Designing a nanobody against QueD

The target, 6-carboxytetrahydropterin synthase QueD: MKDLQAISDGMFRIRIEDDFDASHMIPNHAGKCRNLHGHFYKVEVFSIGNELDDNGILRDSDFIDLKRTLSDIVSKYDHKHLNDIIGDDTTAENIAKIIFKELKDRDIKKLEKVRIWESPRNYAEYWE

The starting nanobody, numbered sequentially along its chain: QVQLQESGGGSVQPGGSLTLSCAASGYTYGIYTMGWFRQAPGKENEGVAAITIYLGRTTYADSVKGRFTISRDNAKDTVYLRMNSLKPEDTAIYYCASGDNGRTSFENFQYWGQGTQVTVSS

Folding the sequences together gives this model.
């Protein structure tokens, strides 16, 4: 089957998630975030494209591979103090950026954005 | 595991410039910081410059601020040290190192290259 016949007029988006528990602090913050505290983080990863492979899976972006790659990344953060791993830039915005770049370093294709929830109500996103 | 390969060392006159390169290979997914250290004859190893891999935060030893620049090529897992306005006291073996801690300090670097000689003399 030719790849040109698999290209769609519209777009497909897929999403996977994982989570981790970690502590952090934001030095020099005026409020409570200057102090050591913890969050249950939820991480969502989005891929987007207009082409499916012969099995109807988004080309170069498989749920299983994407989930496995994200799991390897977040396992380094789980039950850790984030400042010891990524430095003191531990806002949700910077965490989203870092995880996005870690996914890119692991050659994740079609990566659209990363969303980080630091609470049930608040998230930050990073995309390029 | 991680392998670090330095290049770009050599001899230069005072006031000259050199750029060192460090390529990381092998299992690199635990690297959050890379940096350069140096050891002059009879002296202790000292940190020169460091960069955090994902956010690009840099730190420099006071003795090289304004003269040296650390940078990273994201596509090649390569870190550079551009050294300008070189002085005889910059003469040393320069080592590339990587760490699994993204804090801006010259501590907790686990993997080291073999070193490359930089000589600044007239």
């Amino acid at each position: 089957m030719k790849d040109l016949q698999a290209i769609s007029d519209g777009m497909f988006r897929i999403r996977i998630e994982d989570d981790f528990d970690a502590s952090h602090m934001i030095p020099n913050h005026a409020g409570k975030c200057r102090n050591l505290h913890g969050h249950f983080y939820k991480v969502e990863v989005f891929s987007i494209g207009n082409e499916l492979d012969d099995n109807g899976i988004l080309r170069d972006s498989d749920f299983i591979d994407l989930k496995r790659t994200l799991s390897d990344i977040v396992s380094k953060y789980d039950h850790k103090h984030l400042n010891d791993i990524i430095g003191d830039d531990t806002t949700a915005e910077n965490i989203a950026k870092i995880i996005f770049k870690e996914l890119k370093d692991r050659d994740i294709k079609k990566l659209e954005k990363v969303r980080i929830w630091e609470s049930p109500r608040n998230y930050a996103e990073y995309w390029e | 595991q991680v392998q670090l390969q330095e290049s770009g060392g050599g001899s230069v006159q005072p006031g000259g410039s050199l750029t060192l390169s460090c390529a990381a290979s092998g299992y690199t997914y635990g690297i959050y910081t890379m940096g350069w250290f140096r050891q002059a004859p009879g002296k202790e190893n000292e940190g020169v410059a460091a960069i955090t891999i994902y956010l690009g935060r840099t730190t420099y030893a006071d003795s090289v601020k304004g003269r040296f620049t650390i940078s990273r090529d994201n596509a090649k897992d390569t870190v550079y040290l551009r050294m300008n306005s070189l002085k005889p006291e910059d003469t040393a073996i320069y080592y590339c190192a990587s760490g699994d801690n993204g804090r801006t300090s010259f501590e907790n670097f686990q993997y080291w290259g073999q070193g490359t000689q930089v000589t600044v003399s007239s």

All structures and binding effects described here come from computational prediction, not from laboratory measurement.

1. Evaluate Y29N/G102V against the starting nanobody, the initial reference: better binder, worse binder, or equivalent? Binder Y29 lies against target R106 and makes a backbone hydrogen bond to target K76, while binder G102 hydrogen-bonds to target I85, backbone to backbone. The prediction is a far worse binder. No reliable complex emerges, so the lost aromatic ring and the added bulk both remain possible causes.

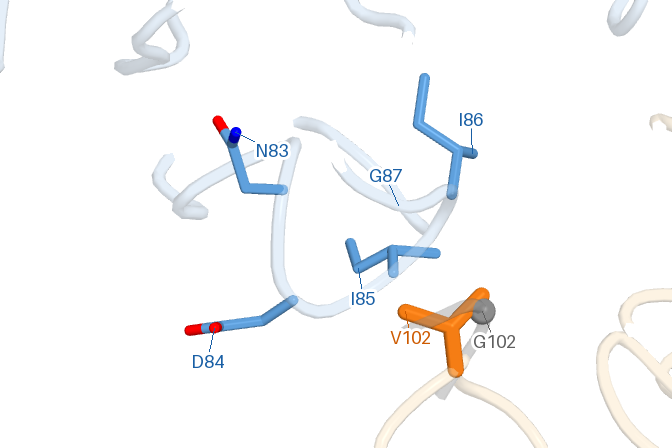
G102V beside target D84, I85 and I86, with the old side chain in gray, the new one in orange and target residues in blue. Only one of the repeated predictions is pictured each time, with dashes for its possible hydrogen bonds; some don't hold up in repeat predictions, and the text doesn't count them.

2. Is Y54H/G102Y neutral for binding? Binder Y54 rests on target I98, K101 and E102 and hydrogen-bonds to D105, while binder G102 pairs with the backbone of target I85. No, it is predicted to be highly detrimental. The nanobody cannot be placed with confidence. Histidine may cover the target helix poorly, or tyrosine may obstruct the close approach that glycine allows.

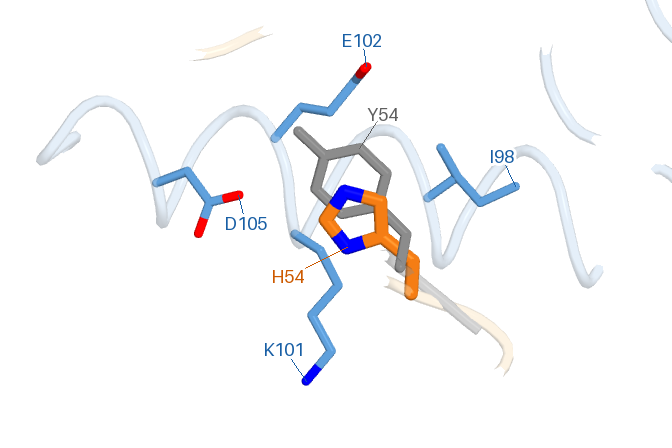
Y54H with target I98, K101, E102 and D105.

3. Is Y29E/N101I worth pursuing for binding? Binder Y29 contacts target K76 and R106, and binder N101 sits against target D84. No, it is expected to bind worse. Both new residues only graze the target, and nearby contacts shift. Either substitution could be responsible, since each gives up some packing.

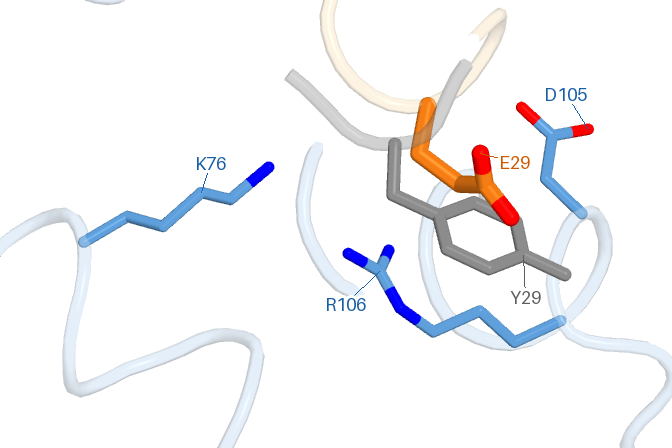
Y29E with target K76, D105 and R106.

4. Evaluate D100R, at a binder residue that only brushes target D84 and I85: better, worse, or equivalent? Predicted binding is far worse, with no dependable pose. The sparse contacts do not explain this, although reversing the charge might disturb the shape of the binder's CDR3 loop.

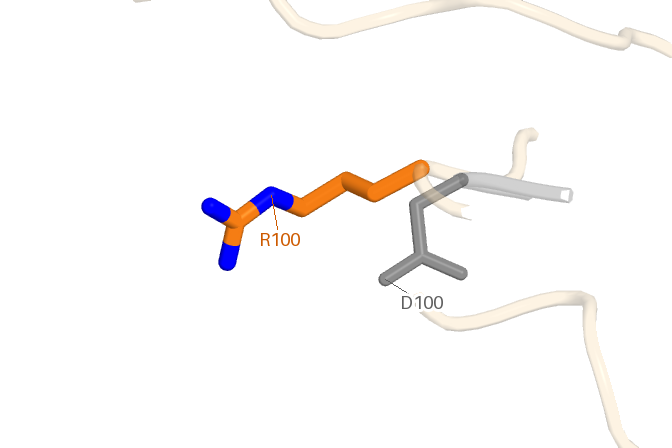
D100R, overlaid on the reference pose.

5. Is Y32I a neutral change? Binder Y32 hydrogen-bonds to target Y77 and E102 and packs against I85, I86 and E102. No, it is computed to be detrimental. Isoleucine makes only glancing contact with target K76 and I85, and binder N101 loses its packing on target D84. A shorter side chain without a hydroxyl probably cannot span this site.

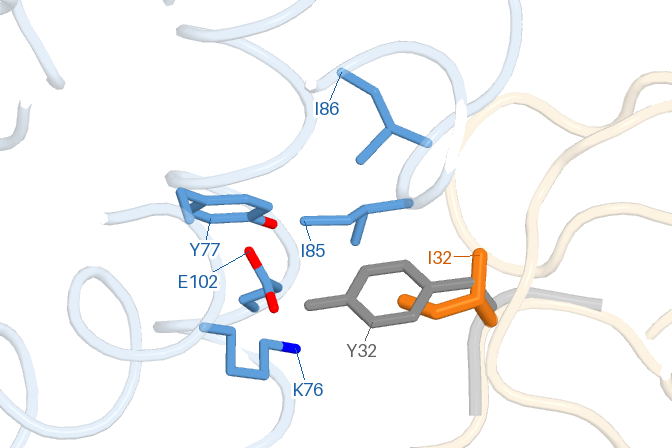
Y32I with target K76, Y77, I85, I86 and E102.

6. Is the L55H/G102M design worth pursuing? Binder L55 nestles among target D89, N94, K97 and I98, and binder G102 bonds to the backbone of target I85. No, it is predicted to bind far worse. No convincing pose is found. A polar ring may suit the leucine site poorly, and methionine may crowd the backbone pairing, but their effects cannot be separated.

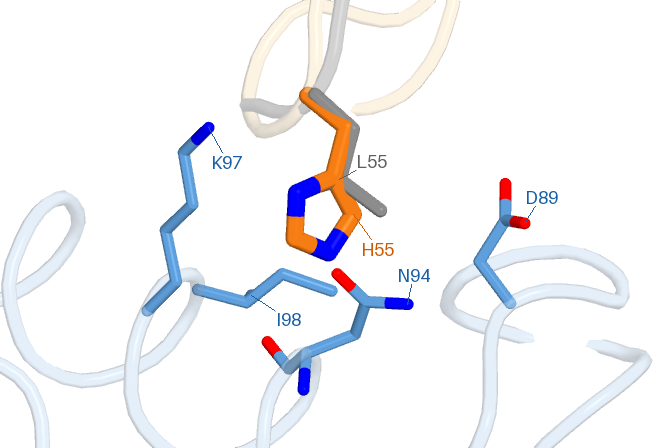
L55H, overlaid on the reference pose, with target D89, N94, K97 and I98.

7. Evaluate G30D/Y32F: better, worse, or equivalent? Binder G30 scarcely reaches target K76, while binder Y32 bonds to target Y77 and E102 and lies on I85 and I86. Predicted binding is about equivalent, so the reference stays. The aspartate forms a salt bridge with target K76, and phenylalanine keeps the ring packing but loses the hydrogen bonds. A gain may offset a loss, or both effects may be small.

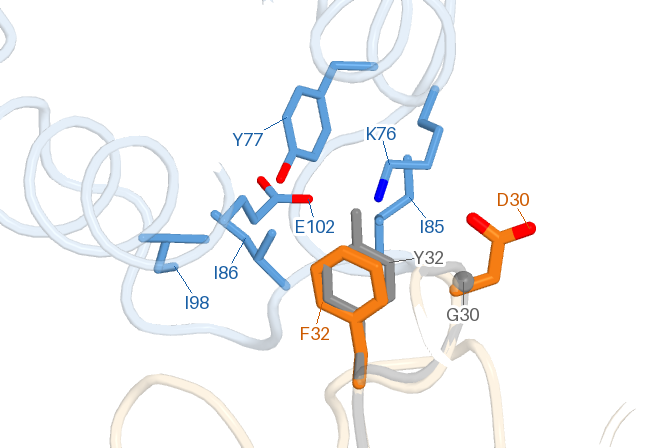
G30D/Y32F with target K76, Y77, I85, I86 and E102.

8. Is G56E/G99S neutral as far as binding goes? Neither binder glycine, in CDR2 and CDR3 respectively, has a steady contact with the target. No, it is predicted to be highly beneficial, and this design becomes the reference. The new residues also lack steady target contacts, leaving the gain unexplained. Replacing glycine may stiffen a loop in a useful shape, but neither substitution can be credited alone.

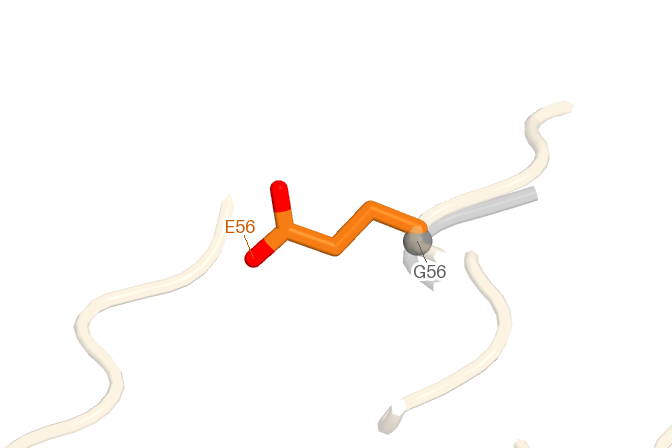
G56E in the binder.

9. Is L55A worth pursuing on the new reference? The binder's leucine touches target D89, N94, K97 and I98. No, it is expected to bind far worse. The nanobody has no well-defined placement. Alanine is probably too short to cover target I98 and the hydrocarbon part of K97.

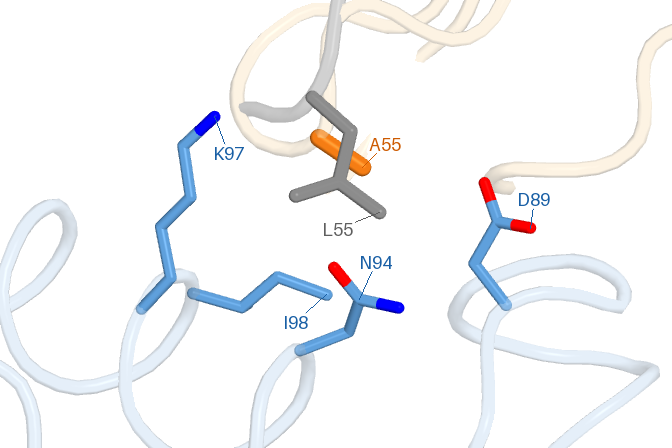
L55A with target D89, N94, K97 and I98.

10. Evaluate G102A, where the binder's backbone meets that of target I85: better, worse, or equivalent? The prediction is a worse binder. The backbone bond survives and the methyl group touches target I86. However, binder N101 loses a hydrogen bond to the backbone of target D84, and binder R103 loses its salt bridge to target D88. Even a methyl seems enough to displace the neighboring residues.

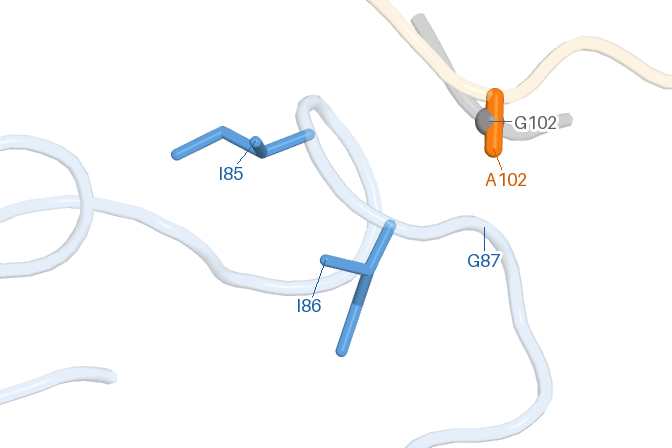
G102A with target I85, I86 and G87.

11. Is Y29W/Y54E a neutral change? Binder Y29 meets target K76 and R106, and binder Y54 meets target I98, K101, E102 and D105. No, it is modelled as severely detrimental, and no trustworthy complex results. Glutamate could be repelled by target E102 and D105, though the bulkier tryptophan may also contribute.

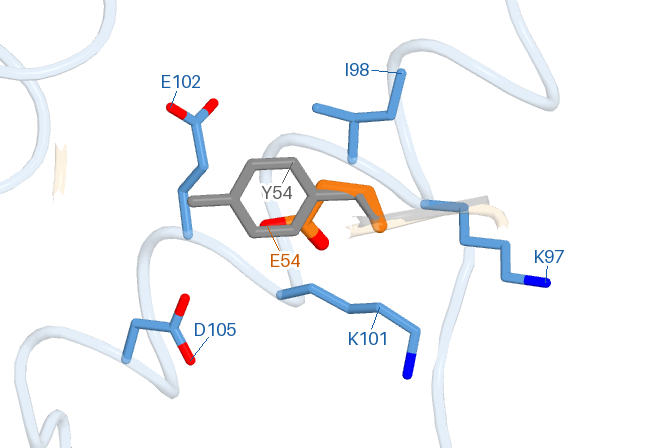
Y54E, overlaid on the reference pose, with target I98, K101, E102 and D105.

12. Is G102L worth pursuing for binding? It replaces the binder glycine that pairs with target I85. No, it is predicted to bind far worse. The pose becomes uncertain. Together with the milder penalty for alanine, this suggests too little room for a side chain, which would also fit the designs carrying valine, tyrosine or methionine here.

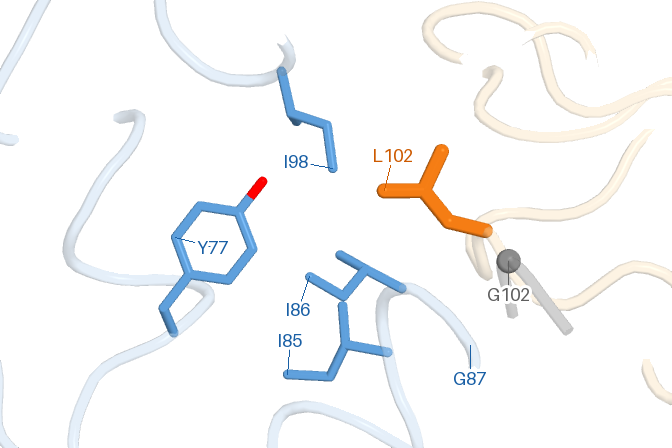
G102L with target Y77, I85, I86, G87 and I98.

13. Evaluate S99G/N101T: better, worse, or equivalent? Binder S99 has no lasting target contact, while binder N101 leans on target D84 and hydrogen-bonds to its backbone. Computed binding is worse. Threonine keeps the packing without the bond, and binder Y29 loses its backbone bond to target K76. The cause could be the missing asparagine amide, the restored flexibility of glycine, or both.

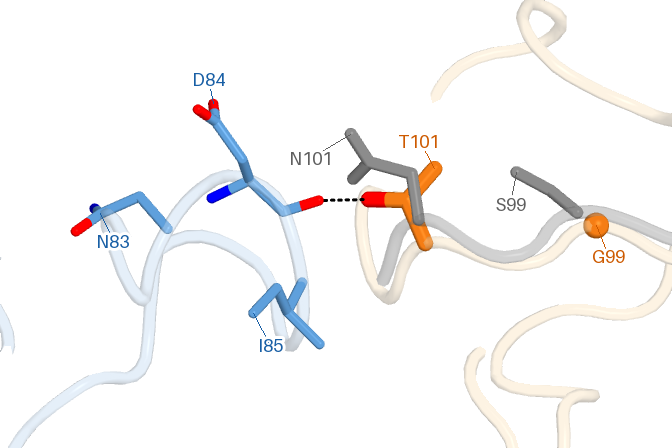
S99G/N101T with target N83, D84 and I85.

14. Is Y54I neutral for binding? The binder's tyrosine covers target I98, K101 and E102 and hydrogen-bonds to D105. No, it is predicted to be strongly detrimental. Isoleucine still touches target I98 and K101 but loses E102 and D105. Hydrophobicity alone apparently cannot replace the reach of the ring and its hydroxyl.

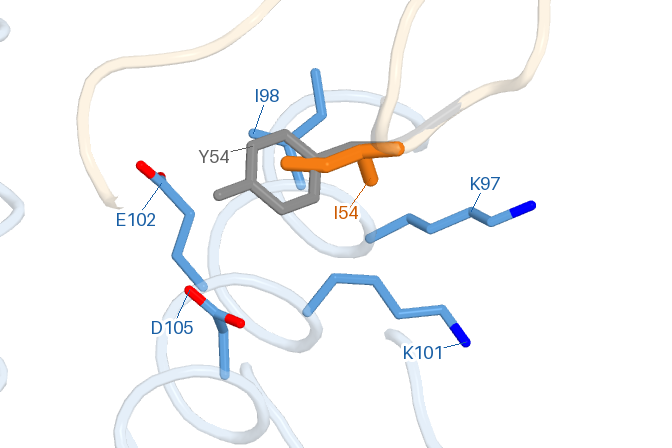
Y54I with target I98, K101, E102 and D105.

15. Is G30D alone worth pursuing? In the reference, binder G30 makes no consistent target contact. Yes, it is expected to bind better, and it becomes the reference. The aspartate forms a salt bridge with target K76, the likely source of the gain, and the binder's own framework K76 now touches target D105. In hindsight, Y32F may have masked this benefit in design 7, although the background differed.

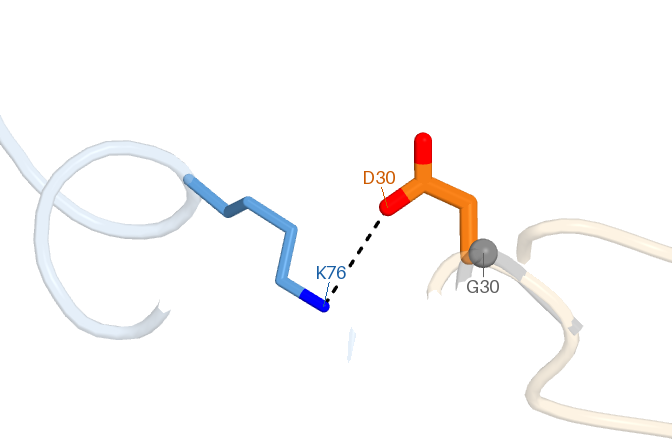
G30D with target K76.

16. Evaluate Y32F/S99G: better, worse, or equivalent? Binder Y32 now hydrogen-bonds to target K76, Y77 and E102 and rests on I85 and I86, while binder S99 has no steady target partner. The prediction is a worse binder. Phenylalanine keeps the packing but none of the hydrogen bonds, and binder K76 loses contact with target D105. The missing hydroxyl is a plausible cause, but so is S99G, which design 13 shares.

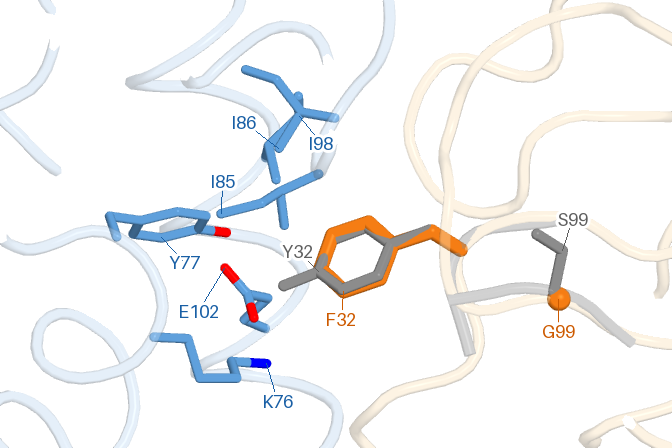
Y32F/S99G with target K76, Y77, I85, I86 and E102.

The best overall is design 15, which carries G30D/G56E/G99S, has a confidently modelled interface and is predicted to bind far better than the start: QVQLQESGGGSVQPGGSLTLSCAASGYTYDIYTMGWFRQAPGKENEGVAAITIYLERTTYADSVKGRFTISRDNAKDTVYLRMNSLKPEDTAIYYCASSDNGRTSFENFQYWGQGTQVTVSS

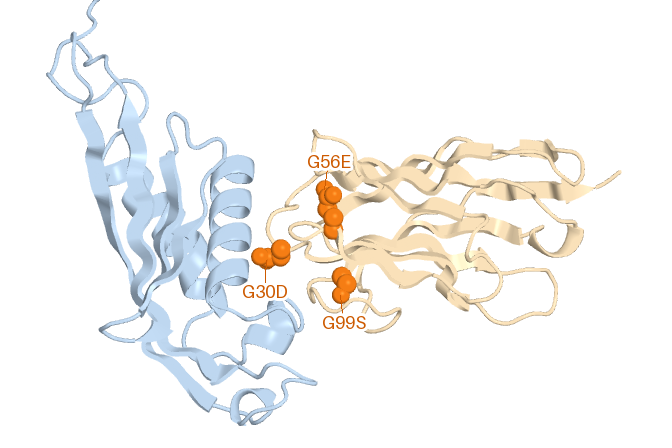
The final complex, with the target in pale blue, the binder in pale orange and the side chains of G30D/G56E/G99S as orange spheres.

Against QueD, the predictions favor tyrosines at binder positions 32 and 54, where they combine packing with hydrogen bonds, and leucine at 55 to cover the patch around target I98. Binder position 102 is best left as glycine, pairing with the backbone of target I85. Around this core, an aspartate at binder position 30 complements target K76. The best design also keeps binder Y29 and N101, never changed alone, and R57 and R103, never varied, whose positive charges meet target D89 and D84/D88 respectively. Binder E56 and S99 are favored as a pair, possibly for loop shape.

The predictions argue against adding a side chain at binder position 102, shortening L55, replacing Y32 or Y54 with isoleucine, or turning D100 into arginine.